Client: What surface does this minibinder cover?

Consultant: A mostly helical patch of chorismate mutase, where leucines, isoleucines and valines lie among charged residues. The binder lays two helices across it. Every structure and outcome discussed here is a computed prediction rather than a measurement.

Client: Here is the target: MLEEPQLDAGRLALDRALIEALTARIAAGAHSRADARALALREALRDADPLQARILRAVHGRMEVAGGRRFVASGPISAVLAADRWGAATPVADAETALGRVDPSVFALIDLGDRPWWGRLLARPDLRVVGALPDDRASAPRALLIACETTGPTGDDRTFWVTDSPLSDARVRAELAALGLAATLLTSAGGLKLYALAGYVQPEDGRLHQAPGALSGVIGSAPVY

And the starting design: MTKEEILEEFKEELIELKEEFYEDLDEVAEDDDDDSDAKEEEIIENFGDKVMDLLKKYYKLLS

In silico complex, binder last:
Amino acid sequence: MLEEPQLDAGRLALDRALIEALTARIAAGAHSRADARALALREALRDADPLQARILRAVHGRMEVAGGRRFVASGPISAVLAADRWGAATPVADAETALGRVDPSVFALIDLGDRPWWGRLLARPDLRVVGALPDDRASAPRALLIACETTGPTGDDRTFWVTDSPLSDARVRAELAALGLAATLLTSAGGLKLYALAGYVQPEDGRLHQAPGALSGVIGSAPVY
Amino acid sequence: MTKEEILEEFKEELIELKEEFYEDLDEVAEDDDDDSDAKEEEIIENFGDKVMDLLKKYYKLLS
Repeated sequence: MLEEPQLDAGRLALDRALIEALTARIAAGAHSRADARALALREALRDADPLQARILRAVHGRMEVAGGRRFVASGPISAVLAADRWGAATPVADAETALGRVDPSVFALIDLGDRPWWGRLLARPDLRVVGALPDDRASAPRALLIACETTGPTGDDRTFWVTDSPLSDARVRAELAALGLAATLLTSAGGLKLYALAGYVQPEDGRLHQAPGALSGVIGSAPVY
Repeated sequence: MTKEEILEEFKEELIELKEEFYEDLDEVAEDDDDDSDAKEEEIIENFGDKVMDLLKKYYKLLS
């Protein structure tokens, strides 16, 4: 029997990660929970190098489409990110149309952009941020993934918080830090600011009662990889 | 067919697909032009799409 060519240890590790993830997914069926999806990808990425991480993200995203999940995309950044992660998404004209498409089988990926569409989630508790892309720790999110499902902590998360505070970013971050909340400003539009808070922060967290702004709230959370 | 037999067929097809994928990656690695990153990304996307099709086939068989 011919011995296989000398195999790269990295290729063997990737083979194992792919076979384990895909076999487990087939055995579990088409349905998956958001926390289970995040834990599966995090496990697959544990020892991955940068190339392997690109492959595993692309495969794991496509596993969701194979299971019946559909995606719509609003904006040029979301179109590229959706193609990379899921292979395709149905383009829609704007954030409002994208939000209108969300149902139990359809998620929407929407550019942060220059409009405060994410502020509408304060009045729409039926819609939540459940992801953000890019989702590696070194990258700032450029688009948010919206679903109508409830999600919980995934083991390594960031929480999206909106405020109408007129304070500068530096002052808002200082006040949040005094409350024990580490924050990064993602974008500002329409008198609203959108922050990523480190970790999973529940909407009812008592620290948020003291946070700046007359109109504020958590609009969801996302796993970080 | 049993669930175990179906899963073994899935693994065999996945191995064939993976070997084609590595061959494509090896060709790009030997190619020393400016488009290597774009070609590599296309190969990864195509592999992901083929894995998606394979998963759809086997979800149906196991349901």

What happens with L14E+L55E?

Consultant: It ranks far worse, so the starting design remains the current lead. Binder Leu14 rests on target Ile19 and Leu22, and Leu55 on target Leu22, Ile26, Met63 and Ala66. The variant cannot be placed reliably. Burying charge is the likely problem, though neither mutation is isolated.

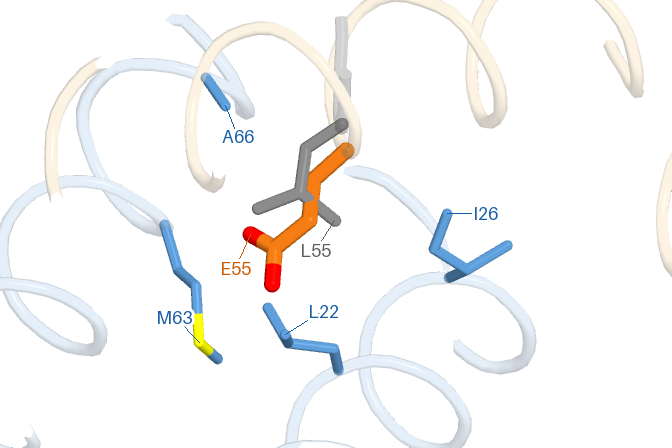
L55E overlaid on the earlier pose, with the old side chain gray, the new orange, and target Leu22, Ile26, Met63 and Ala66 blue. In every panel, a dashed line is a polar contact in that particular model; the description keeps to bonds found in a majority of the models.

Client: And Y22W+M52E?

Consultant: The pair ranks better and becomes the current lead. Like the tyrosine, binder Trp22 touches target Arg11 and Leu14 and hydrogen-bonds to Asp15, but it loses the bond to Arg11's backbone. Binder Glu52 keeps methionine's contacts with target Arg62, Val65 and Ala66, adding a salt bridge to Arg62. Elsewhere, binder Lys3 and Leu7 reach target Ala27, and binder Glu41 and Glu45 no longer sit near the like-charged target Asp84. Either mutation could be responsible.

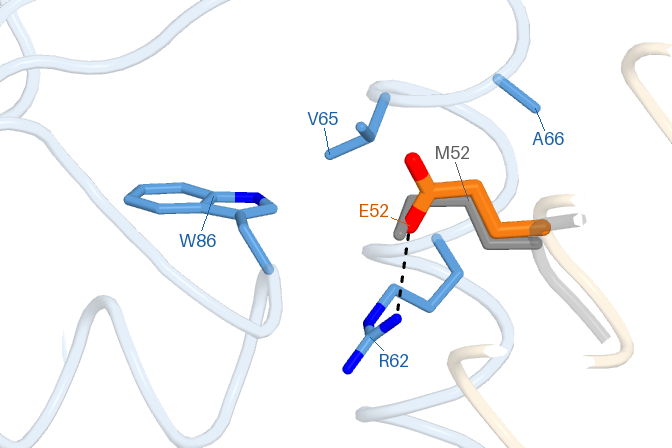
M52E beside target Arg62, Val65, Ala66 and Trp86.

Client: What does Y59F do?

Consultant: It ranks far better and is carried forward. Removing the hydroxyl costs a hydrogen bond to target Arg25, but the ring now lies against Arg25 and Ala30 as well as Ile26, Gly29, Ala66 and Gly67. It may settle more snugly than tyrosine.

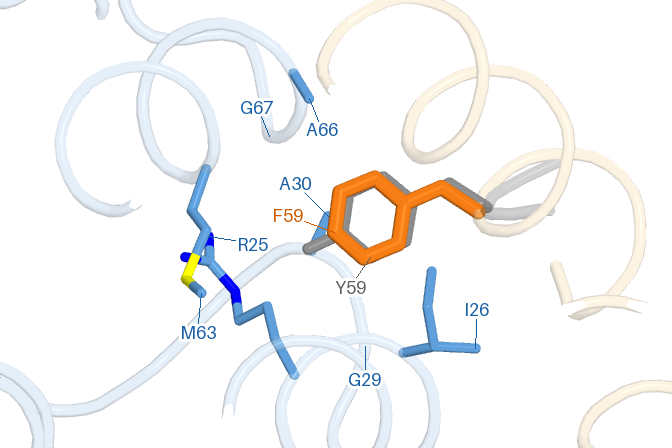
Y59F among target Arg25, Ile26, Ala30 and Ala66.

Client: How about K11E?

Consultant: That ranks worse and is dropped. Binder Lys11 touches target Thr23, whereas glutamate touches Ile19. Binder Glu52 loses its bridge and Tyr58 its contact with target Ile26, perhaps outweighing a new bond from binder Glu45's backbone to target Arg62.

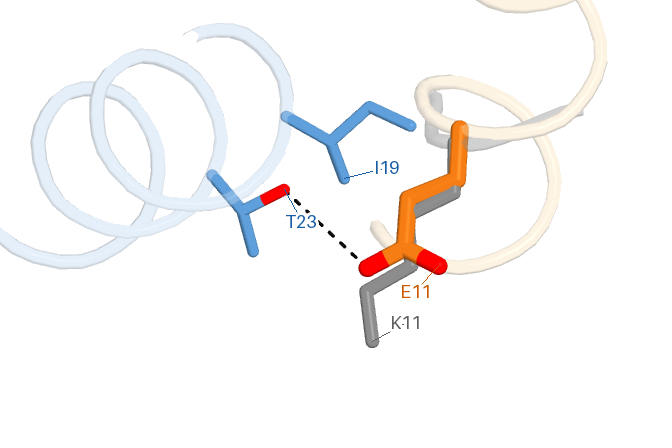
K11E with target Ile19 and Thr23.

Client: And D49S?

Consultant: It ranks worse, so binder Asp49 stays. Aspartate forms a salt bridge with target Arg62, which the short, neutral serine only grazes. The missing charge pair probably explains the decline.

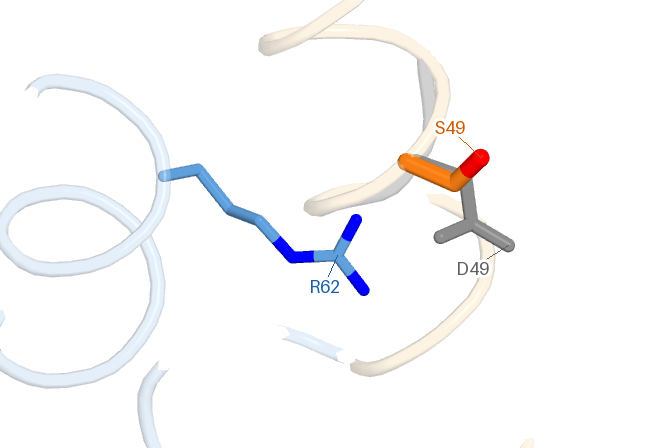
D49S near target Arg62.

Client: What comes of F10H+D26Y?

Consultant: This trial ranks far worse, and neither mutation is kept. Binder His10 retains phenylalanine's contacts with target Leu22, Thr23 and Ile26, adding a hydrogen bond to Thr23. Binder position 26 trades a salt bridge with target Arg11 for contact with Glu4. The more polar ring, the lost bridge or both could be at fault.

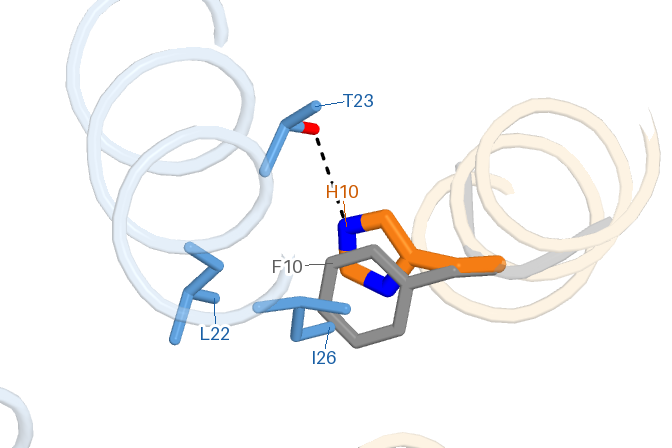
F10H against target Leu22, Thr23 and Ile26.

Client: What about L62F?

Consultant: It ranks worse, leaving binder Leu62 in place. Leucine touches target Ile26; phenylalanine also reaches Ala27, but binder Leu7 loses its own contact there. The larger ring may compete for that space.

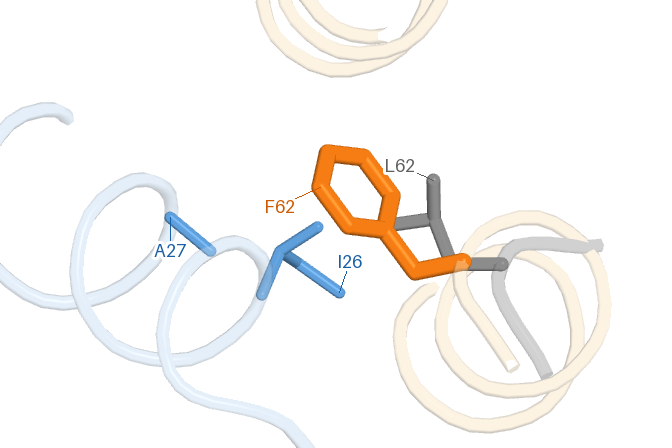
L62F beside target Ile26 and Ala27.

Client: And F59D?

Consultant: It ranks about the same, and the current lead keeps Phe59. Aspartate replaces the ring's broad packing with a salt bridge to target Arg25, while binder Glu52 loses its bridge. The new charge pair apparently compensates, suggesting two ways to serve this site.

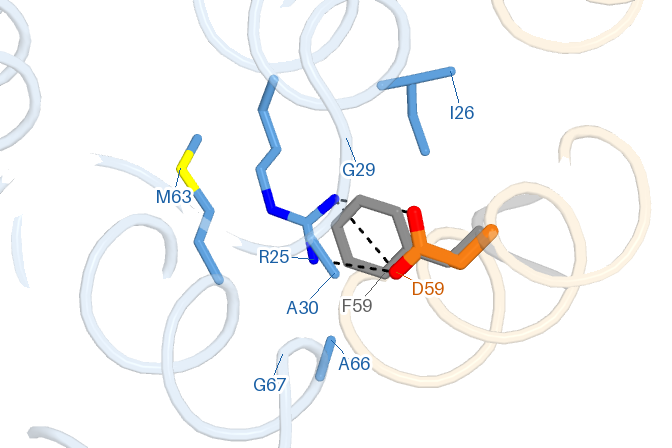
F59D among target Arg25, Ile26, Ala30 and Ala66.

Client: How does V51M fare?

Consultant: It ranks far worse and is discarded. Both side chains touch target Leu22, so the contacts offer no explanation. Possibly the longer methionine lacks room.

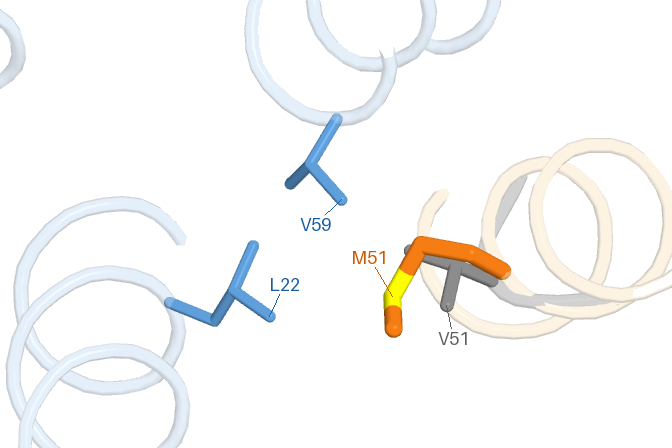
V51M with target Leu22 and Val59.

Client: And F10Y?

Consultant: Tyrosine ranks far worse, so binder Phe10 stays. The ring still meets target Leu22, Thr23 and Ile26, and gains a hydrogen bond to Thr23's backbone, while binder Glu52's bridge disappears. Together with the histidine trial, this suggests the spot disfavors polar groups even when they find a partner.

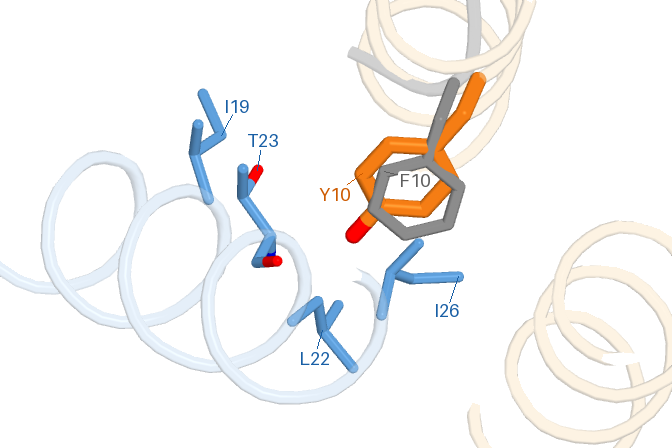
F10Y against target Ile19, Leu22, Thr23 and Ile26.

Client: What happens with E52P?

Consultant: It ranks far worse and is not kept. Binder Glu52 lies along target Arg62, Val65 and Ala66, pairing with the arginine, whereas the proline variant has no dependable placement. Proline lacks the backbone hydrogen a helix uses, so it probably distorts the binder's second helix.

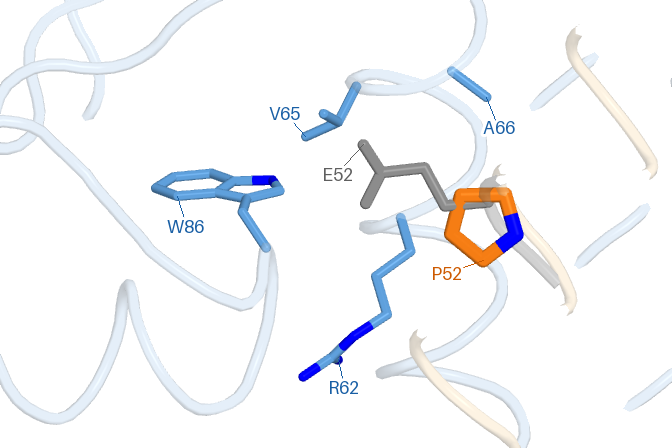
E52P beside target Arg62, Val65, Ala66 and Trp86.

Client: And G48L?

Consultant: This ranks better and becomes the current lead. Binder Gly48 offers only a backbone hydrogen bond to target Arg62; leucine instead nestles against Ala58, Val59 and Arg62, plausibly filling a gap. The salt bridge to target Arg54 passes from binder Glu40 to Glu41, while binder Ile44 and Phe47 lose contact with target Ile55 and Val59, respectively.

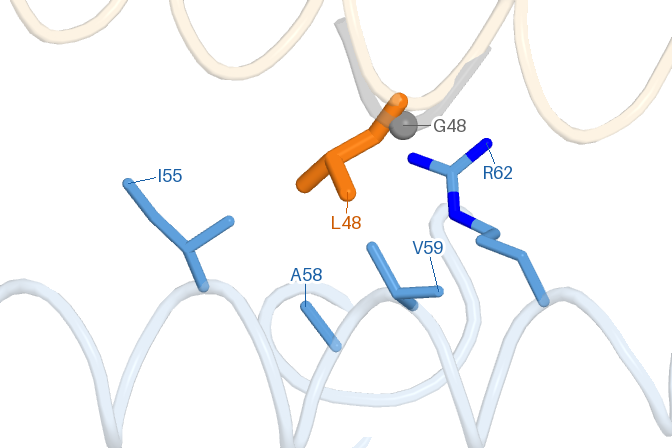
G48L among target Ile55, Ala58, Val59 and Arg62.

Client: What does L48R do?

Consultant: Arginine ranks far worse, so leucine stays. It keeps contact with target Ala58 and Arg62 and gains a salt bridge and backbone hydrogen bond with Asp84. However, it loses target Val59 and brings positive charge near Arg54 and Arg62. Repulsion and lost packing likely outweigh the gains.

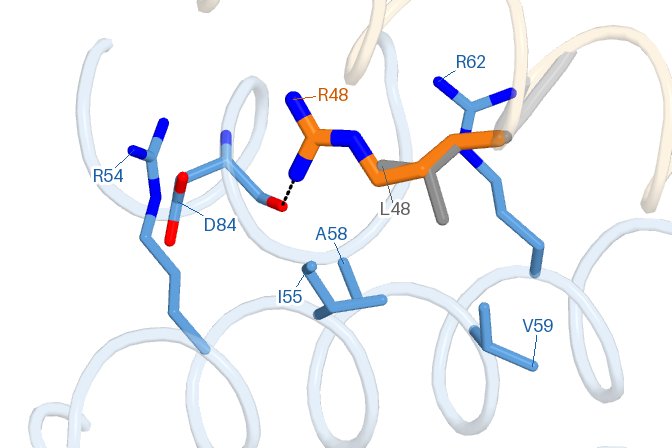
L48R with target Arg54, Val59, Arg62 and Asp84.

Client: How about L14Y+E41L?

Consultant: The ranking is essentially unchanged, and neither is adopted. Binder Tyr14 covers target Ile19 and Leu22 as leucine does, while binder Leu41 merely brushes target Arg54, losing the salt bridge. Binder Trp22 gains packing against target Asp15, but binder Phe10 and Phe21 part from target Thr23 and Ile55, respectively. The mutations may each be neutral, or may cancel.

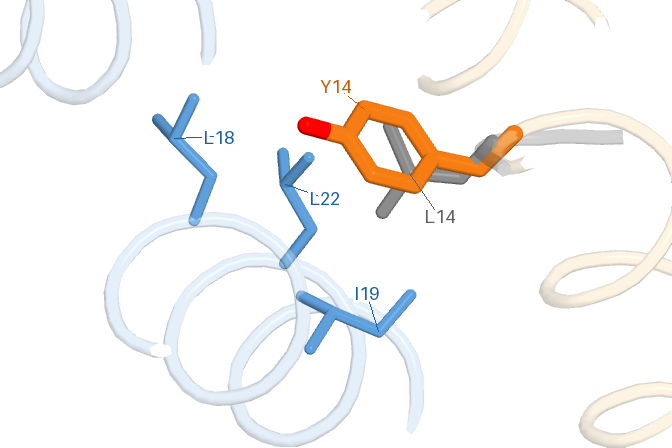
L14Y near target Leu18, Ile19 and Leu22.

Client: And K18L?

Consultant: It ranks about level with the current lead, which keeps Lys18. Leucine gives up the salt bridge to target Asp15 but still touches that residue and adds Ile19. Nonpolar contact may offset the lost charge pair.

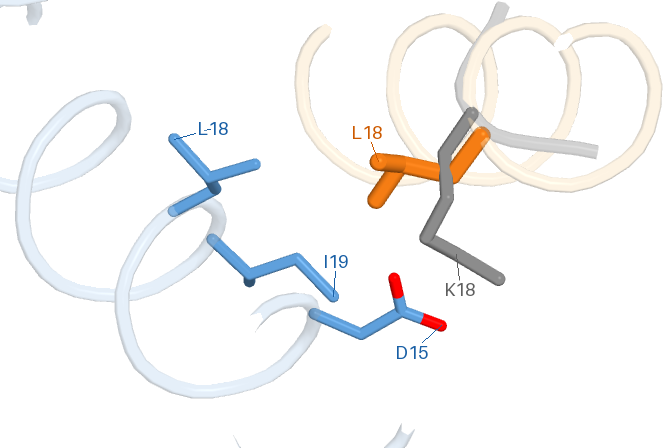
K18L beside target Asp15, Leu18 and Ile19.

Client: Which design is best overall?

Consultant: The one carrying Y22W+G48L+M52E+Y59F, which ranks far better than the start and has a confidently predicted interface. Its sequence is: MTKEEILEEFKEELIELKEEFWEDLDEVAEDDDDDSDAKEEEIIENFLDKVEDLLKKYFKLLS

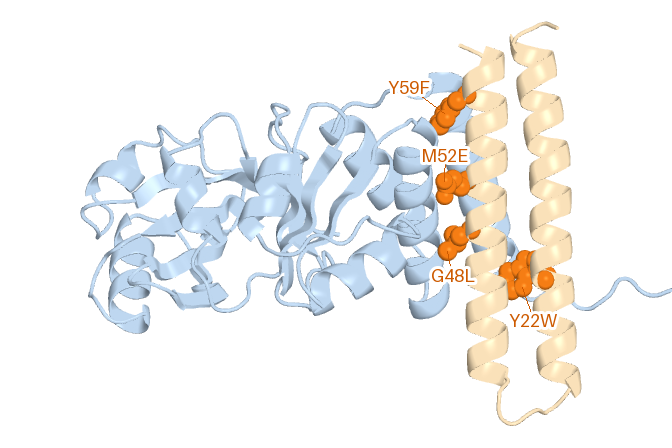
The final complex, with the target pale blue, the binder pale orange and the changed side chains as orange spheres.

Client: So what does this target want from a binder?

Consultant: The predictions favor a nonpolar core of binder Phe10, Leu14, Val51, Leu55 and Leu62 over target Ile19, Leu22 and Ile26, extended by binder Leu48 against target Ala58 and Val59. Shape appears to matter, with valine preferred to methionine at 51 and leucine to phenylalanine at 62. At binder position 59, phenylalanine outranks tyrosine, and aspartate does about as well as phenylalanine.

Around that core, they favor an acidic binder Asp49 facing target Arg62. Binder Trp22 and Glu52 have support as a pair, lysine beats glutamate at 11, and position 18 accepts lysine or leucine. They argue against glutamates at binder positions 14 and 55 together, polar rings at 10, proline at 52, and positive charge at 48 beside the target's arginines.